An arginine sits on a strand of YedY, the catalytic subunit of a bacterial sulfoxide reductase, where two helices of a 72-residue minibinder meet it. Its side chain offers both a greasy stem to lean on and a positive tip to pair with. The rest of the site is mostly loops, with a stretch of helix and several aromatic rings.

The target sequence: MERLPPGQILTQRFPILTYGEEPEVSREAWRFALSGLVARPLTLTYEELLALPQVELTRDFHCVTRWSRLDVAWKGVRVRDLLERARPKEEAVAALVRSYGGYTTNLLLEDLLREDVILAHTLFGQPLPRERGGPVRLLVPHLYAWKSAKWVREIELLDHLELGFWERLGYHWRGDPWKEERFQEGPIPAASLRFRSRKEGP

The starting binder: NHDRQFISYLYYIRMVVRIGDDEIVELVLKDVKNGKIYARVFIRATREYIKQEKDEELRERARKLIEEIKKL

In silico complex, binder last:
């Protein structure tokens, strides 16, 4: 198994590729909500986030524009630990992630539940810089980097797939680098996810 | 729908050109040749990017990309 996904070039750099203006959110002003189809919605301040169990992990970072950076070191809180506290309802199958500044991206609940998906506040041992999504970003290392939403403020669980910013503009709905899912081709599975949830519900 | 890809191609090519890595460009050209990127839509998007871009070096990189696509 190759370490680089198909069509990726190794880089020693970590380019900053931001669409639009970067929001400015201080640590003191940062808030996060886990909402939607959960039995126990939660909110966090930055200090509350730091008080939760922390993980350090090193993962590769894959951008849809064909570069990958290996061995990126992060620290943060596992999203699955937050989901365990919030108790997703049976019909929840997907999420819409929202950032300060209005950015959105969608994810499957099963992708959010992976053990290496985190709310990251530290990069290479230092506070996460604003231009890289500080004070807190979502990290979804198994998907293309646009899924790792900078300046994250909310994850809303849904019983259907609601597309985010880049997905509405033609990027693939999921973004798996190992399948080269860069651009959407063919139908989006939102209806089938909705059907699956309803068929499996009470 | 190939026309809906115009917007995503516009932002994709912007990043490819700004990064300026020849190996990335070769992979993009391979995707065009193999039909994974729709050539006519991608050329249209690249021309639109050129209209928006003020950096002459980046504009020239984008023009070269169009010429390479036409040779495929």

All structures and effects described here come from computation, with no experiment behind them. Each mutant is compared with the baseline, meaning the best design up to that point, and every edit is to the binder.

## Met15Asp

With Met15Asp, in helix 1, the binder is predicted to bind far more tightly than the starting design. The methionine rests against the target's Leu17 and Thr65. Aspartate keeps both neighbours and also meets the target's Tyr19, forming a hydrogen bond with it. A short polar side chain seems to suit a spot bordered by hydroxyl groups, although that particular bond does not persist in later baselines. The edit is carried forward.

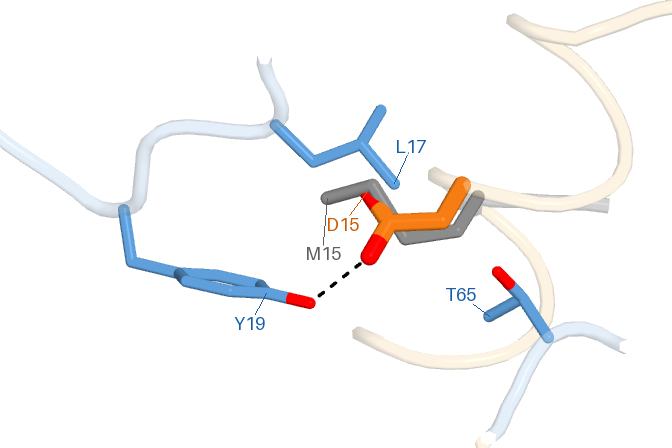
Met15Asp beside the target's Leu17, Tyr19 and Thr65, with the old side chain in gray, the new one in orange and target residues in blue. The close-ups each come from a single predicted structure, whose polar contacts are dashed; a bond that most other predictions lack is treated as absent in the text.

## Ile7Gly

Ile7Gly removes a side chain from helix 1, and the mutant is predicted to bind more tightly. Isoleucine lies against the target's Leu169, which glycine only grazes. However, the binder's Tyr11 now reaches Leu169 and its Tyr12 settles against the target's Tyr171, while its Leu27 loses touch with the target's Gly7. Removing bulk may let these binder rings seat better. This mutant becomes the baseline.

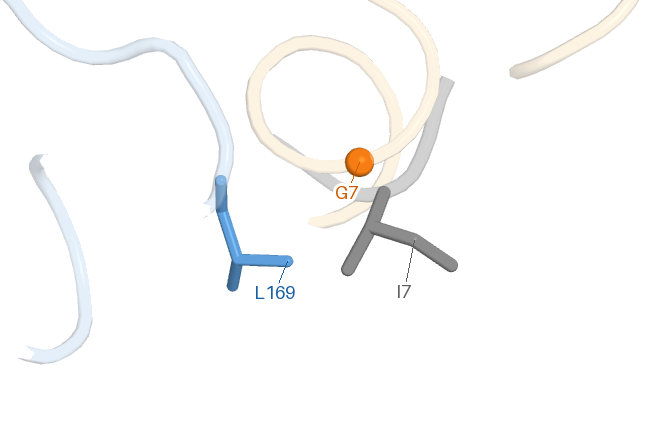
Ile7Gly next to the target's Leu169.

## Ile24Val

In helix 2, Ile24Val gives a design predicted to bind more weakly. Both side chains contact the target's Ile9 and Arg66, so the partners alone do not explain the drop. Valine is one carbon smaller and may fill the space less snugly. The baseline keeps Ile24.

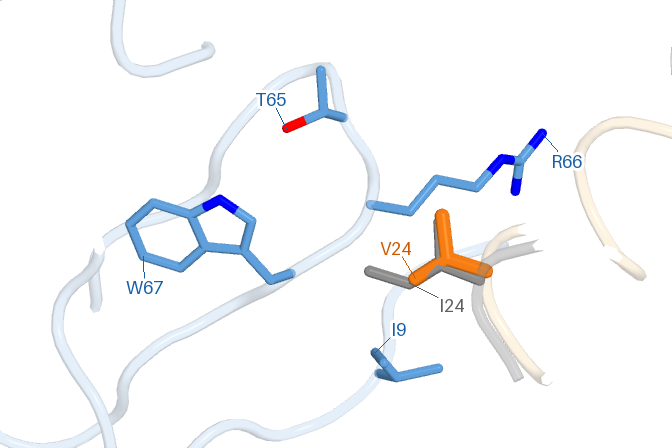
Ile24Val among the target's Ile9, Thr65, Arg66 and Trp67.

## Asp31Ile

The Asp31Ile mutant, also in helix 2, is predicted to bind far more weakly. Aspartate forms a salt bridge with the target's Arg66, the arginine that both helices meet. Isoleucine has no charge to offer it, and the mutant cannot be placed on the target with any certainty, so its contacts are unknown. The salt bridge probably helps fix the binder's position, and Asp31 stays.

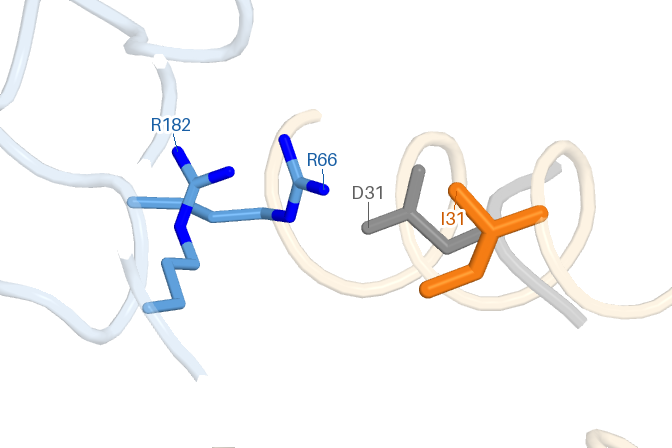
Asp31Ile, laid onto the earlier design's pose, with the target's Arg66 and Arg182.

## Ser8Asn + Lys36Leu

Combining Ser8Asn + Lys36Leu yields a binder predicted to bind much more weakly. In helix 1, Ser8 fits against the target's Gly170, Tyr171 and Phe183, and its backbone hydrogen-bonds to that of the target's Leu169. The larger asparagine still bonds to the Leu169 backbone, but it leaves Gly170 and presses on the target's Trp166 and Leu169.

In a binder loop, Lys36 forms a salt bridge with the target's Glu180, whereas leucine only brushes the target's Phe183 and Glu185. Crowding at position 8, the lost charge pair or both could be responsible. Neither edit is kept.

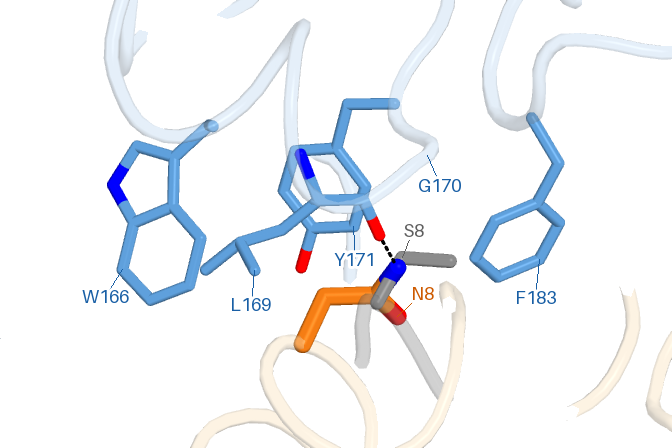
Ser8Asn with the target's Trp166, Leu169, Gly170, Tyr171 and Phe183.

## Gln5Leu + Ser8Ala

The helix 1 pair Gln5Leu + Ser8Ala is predicted to make the design bind more tightly. Alanine preserves serine's backbone bond and its neighbours, suggesting that the hydroxyl is dispensable. Leucine stays against the target's Gly170 but gives up glutamine's hydrogen bond to the backbone of the target's Gln184.

The binder's Arg4 steps in, bonding to the backbone of the target's Gln184 and Glu185 and lying along Glu185. That rearrangement may contribute to the gain, which cannot be assigned to either edit alone. Both join the baseline.

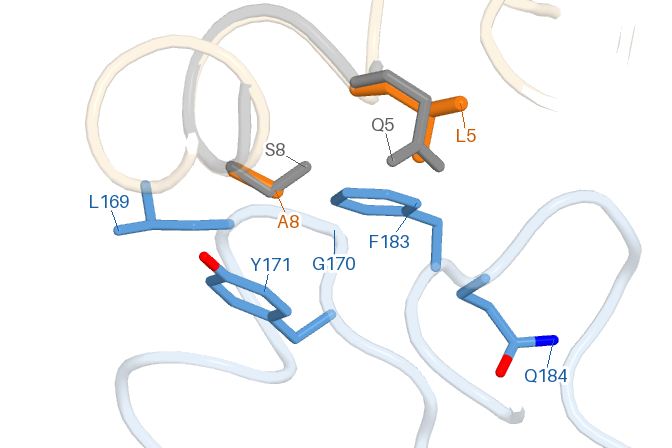
Gln5Leu + Ser8Ala facing the target's Leu169, Gly170, Tyr171, Phe183 and Gln184.

## Tyr9Ile + Asp15Glu

With Tyr9Ile + Asp15Glu in helix 1, the binder is predicted to bind more weakly. Isoleucine contacts the target's Phe183, as the tyrosine does. At position 15, aspartate touches the target's Leu17 and Thr65, but the longer glutamate keeps only Leu17.

Nearby, the binder's Tyr12 shifts to the target's Val64, giving up its hydrogen bond to Arg66 and its packing against Tyr171. Extra length at position 15 may be unwelcome, which would fit the methionine result, but losing the ring at position 9 could matter too. The baseline is unchanged.

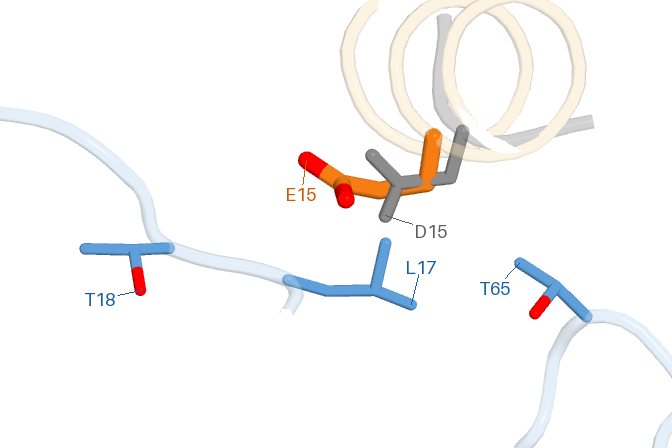
Asp15Glu near the target's Leu17, Thr18 and Thr65.

## Tyr12Glu

Tyr12Glu, in the middle of helix 1, leaves the design predicted to bind far more weakly. Tyrosine nestles among the target's Thr65, Tyr171 and Phe183 and hydrogen-bonds to Arg66. Glutamate retains Thr65 and Phe183, and even gains a hydrogen bond to Tyr171 and a salt bridge with the target's Arg182. It loses the packing against Tyr171 and the link to Arg66, however. New polar contacts apparently cannot replace a broad ring in these aromatic surroundings, and Tyr12 remains.

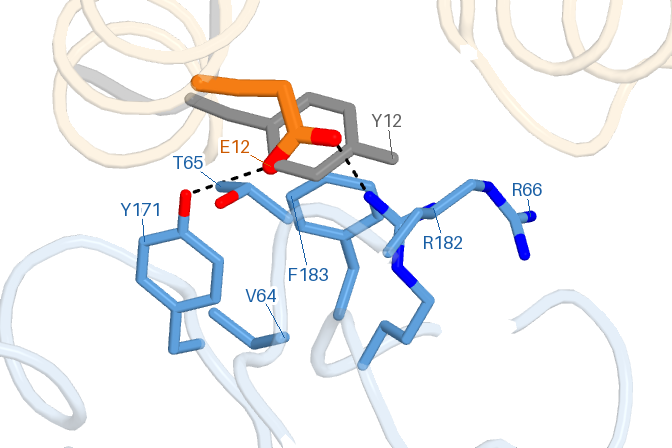
Tyr12Glu amid the target's Val64, Thr65, Arg66, Tyr171, Arg182 and Phe183.

## Leu5Met + Leu27Phe

Leu5Met + Leu27Phe changes both contacting helices, and the result is predicted to bind more weakly. Methionine trades leucine's contact with the target's Gly170 for Phe183 and Glu185, and the binder's Arg4 no longer lies along Glu185. Phenylalanine at position 27 keeps the target's Arg66 and extends to its Gly7 and Ile9. Reaching more of the target need not mean fitting it better, though either edit could be the cause. Both leucines stay.

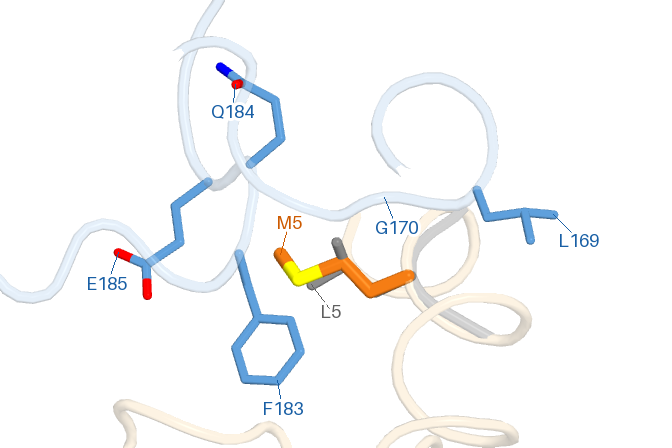
Leu5Met with the target's Leu169, Gly170, Phe183, Gln184 and Glu185.

## Tyr11Gly

The helix 1 mutant Tyr11Gly is predicted to bind about as tightly as the baseline. Tyrosine leans on the target's Tyr19, Trp166 and Leu169, while glycine scarcely reaches Trp166 and Tyr171. The binder's Tyr12 also loses its bond to the target's Arg66. New contacts may compensate, as the binder's Arg14 finds the target's Tyr19 and the binder's Val16 finds Thr65. The edit is not adopted.

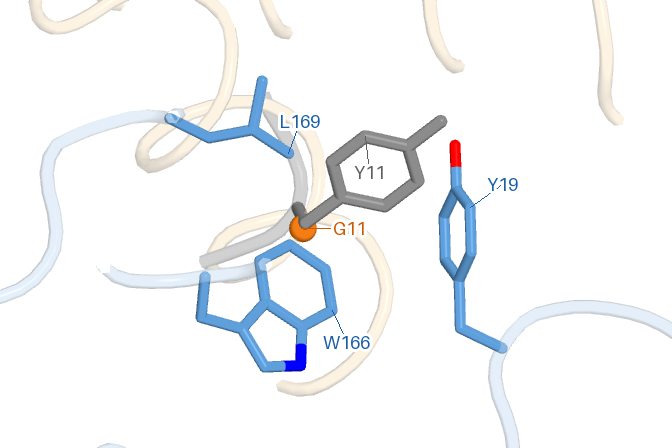
Tyr11Gly opposite the target's Tyr19, Trp166 and Leu169.

## Ile19Thr

Ile19Thr, near the end of helix 1, leaves predicted binding about the same. Isoleucine rests on the target's Leu17, whereas threonine makes only glancing contact with it and with the target's Arg13, Pro15 and Trp67. The binder's Ile37 also parts from the target's Phe183. These contacts appear to contribute little, and the baseline stands.

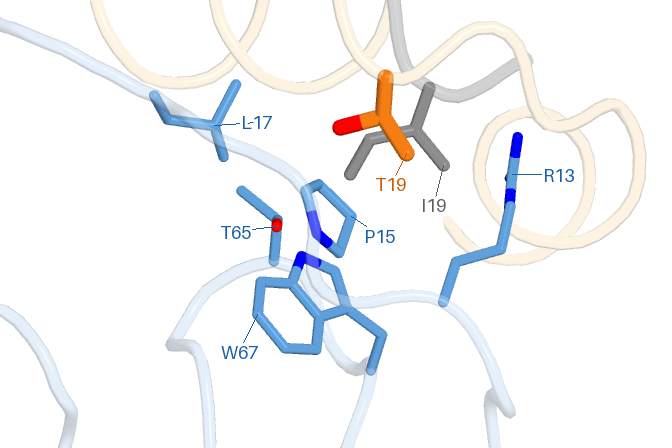
Ile19Thr near the target's Arg13, Pro15, Leu17, Thr65 and Trp67.

## Arg18Lys

Predicted binding is essentially unchanged by Arg18Lys. Neither side chain makes a lasting contact with the target from this helix 1 position, so exchanging one positive residue for another probably has little to disturb. The binder keeps Arg18.

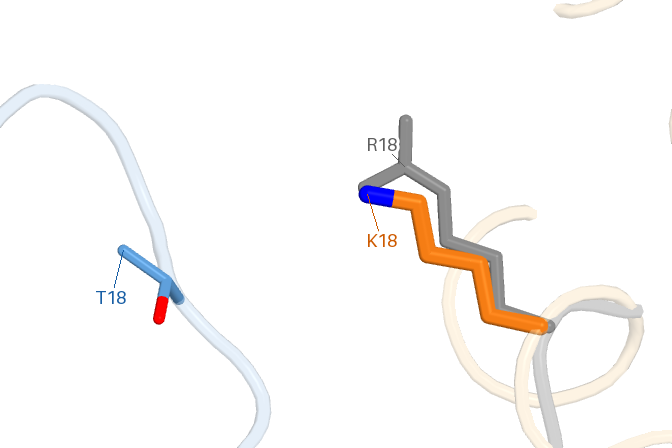
Arg18Lys with the target's Thr18.

## Arg14Gly + Asp21Pro

A binder carrying Arg14Gly + Asp21Pro is predicted to bind more weakly. Arg14, in helix 1, only skims the target's Thr18 and Tyr19, and glycine has no consistent partner. In the following loop, Asp21 grazes the target's Ile9, and proline grazes both Ile9 and the target's Arg13.

Such faint contacts do not explain the loss. Glycine might loosen the helix, or proline might constrain the loop awkwardly. Both edits are dropped.

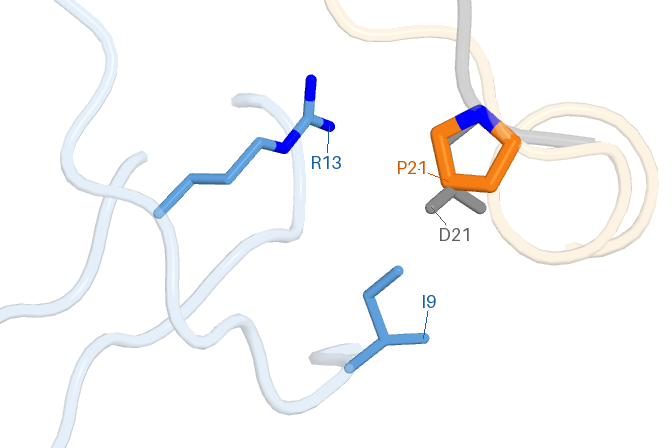
Asp21Pro beside the target's Ile9 and Arg13.

## Ile19Leu

With Ile19Leu, the design is predicted to bind about as tightly as before. Leucine keeps isoleucine's contact with the target's Leu17 and spreads onto its Pro15 and Trp67. Taken with the threonine result, this suggests that position 19 is fairly indifferent to how much surface it covers. Isoleucine remains in the baseline.

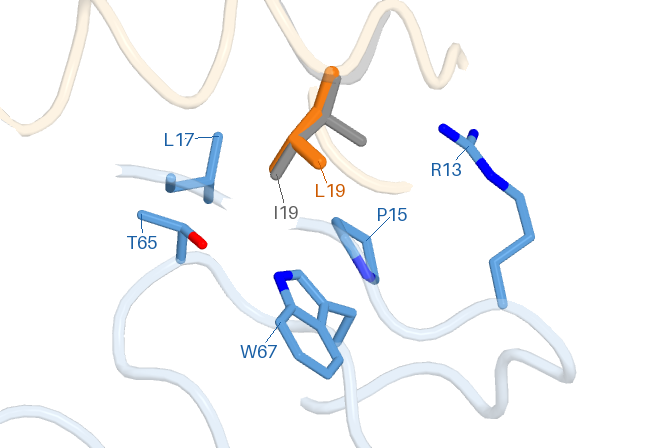
Ile19Leu with the target's Arg13, Pro15, Leu17, Thr65 and Trp67.

## Tyr9Phe + Ile19Leu

Tyr9Phe + Ile19Leu makes no clear difference to predicted binding. Leucine repeats the contacts it makes as a single edit. Phenylalanine lies against the target's Phe183 just as tyrosine does, and the binder's Leu5 now touches that ring too. Since Ile19Leu is neutral alone, the hydroxyl of the binder's Tyr9 appears unnecessary. Neither edit is carried forward.

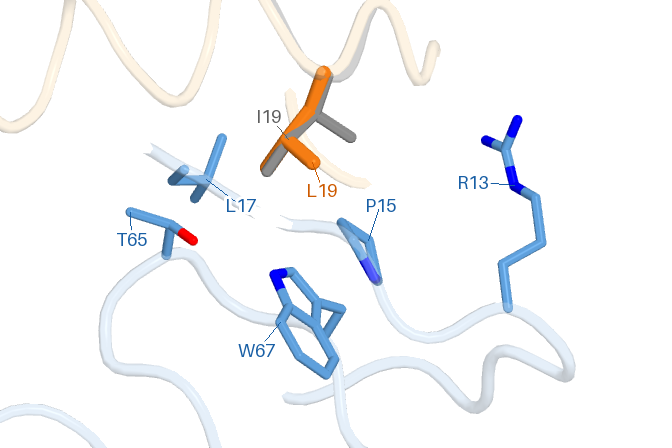
Ile19Leu in the double mutant, with the target's Arg13, Pro15, Leu17, Thr65 and Trp67.

## What YedY wants from a binder

The best design of the series carries Gln5Leu + Ile7Gly + Ser8Ala + Met15Asp. It is predicted to bind far more tightly than the start, and its interface is modelled with confidence.

Its sequence: NHDRLFGAYLYYIRDVVRIGDDEIVELVLKDVKNGKIYARVFIRATREYIKQEKDEELRERARKLIEEIKKL

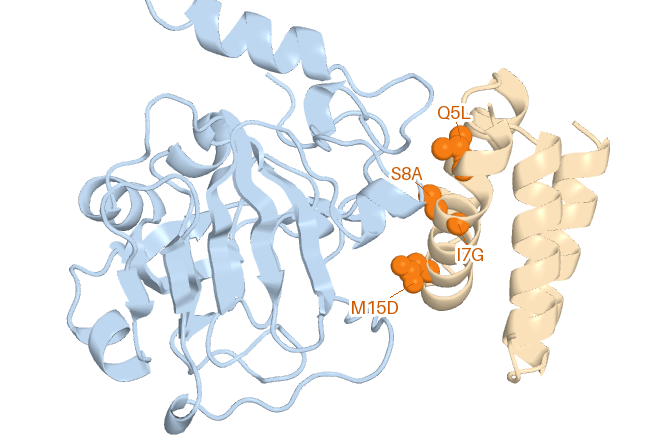
The whole final complex, with the target in pale blue, the binder in pale orange and the side chains that differ from the start as orange spheres.

The predictions favor a binder that surrounds the target's Arg66. The binder's Asp31 supplies the opposite charge, Ile24 and Leu27 supply hydrophobic packing, and Tyr12 hydrogen-bonds to the arginine while fitting against the target's Tyr171 and Phe183. Avoid a hydrophobic replacement for Asp31, an acid in place of Tyr12, or trimming Ile24 to valine.

Along helix 1, the predictions favor a short aspartate at position 15 and glycine over isoleucine at 7. Evidence from paired edits, which is less certain, points to a small side chain at 8, where the two backbones meet, leucine at 5 and an aromatic ring at 9. It also supports keeping the binder's Arg4 against the target's Gln184 and Glu185, and the binder's Lys36 paired with the target's Glu180.

Binder positions 11, 18 and 19 tolerate the substitutions tried without improving. Even where contact is faint, though, the backbone deserves care, since glycine at 14 together with proline at 21 is predicted to weaken binding.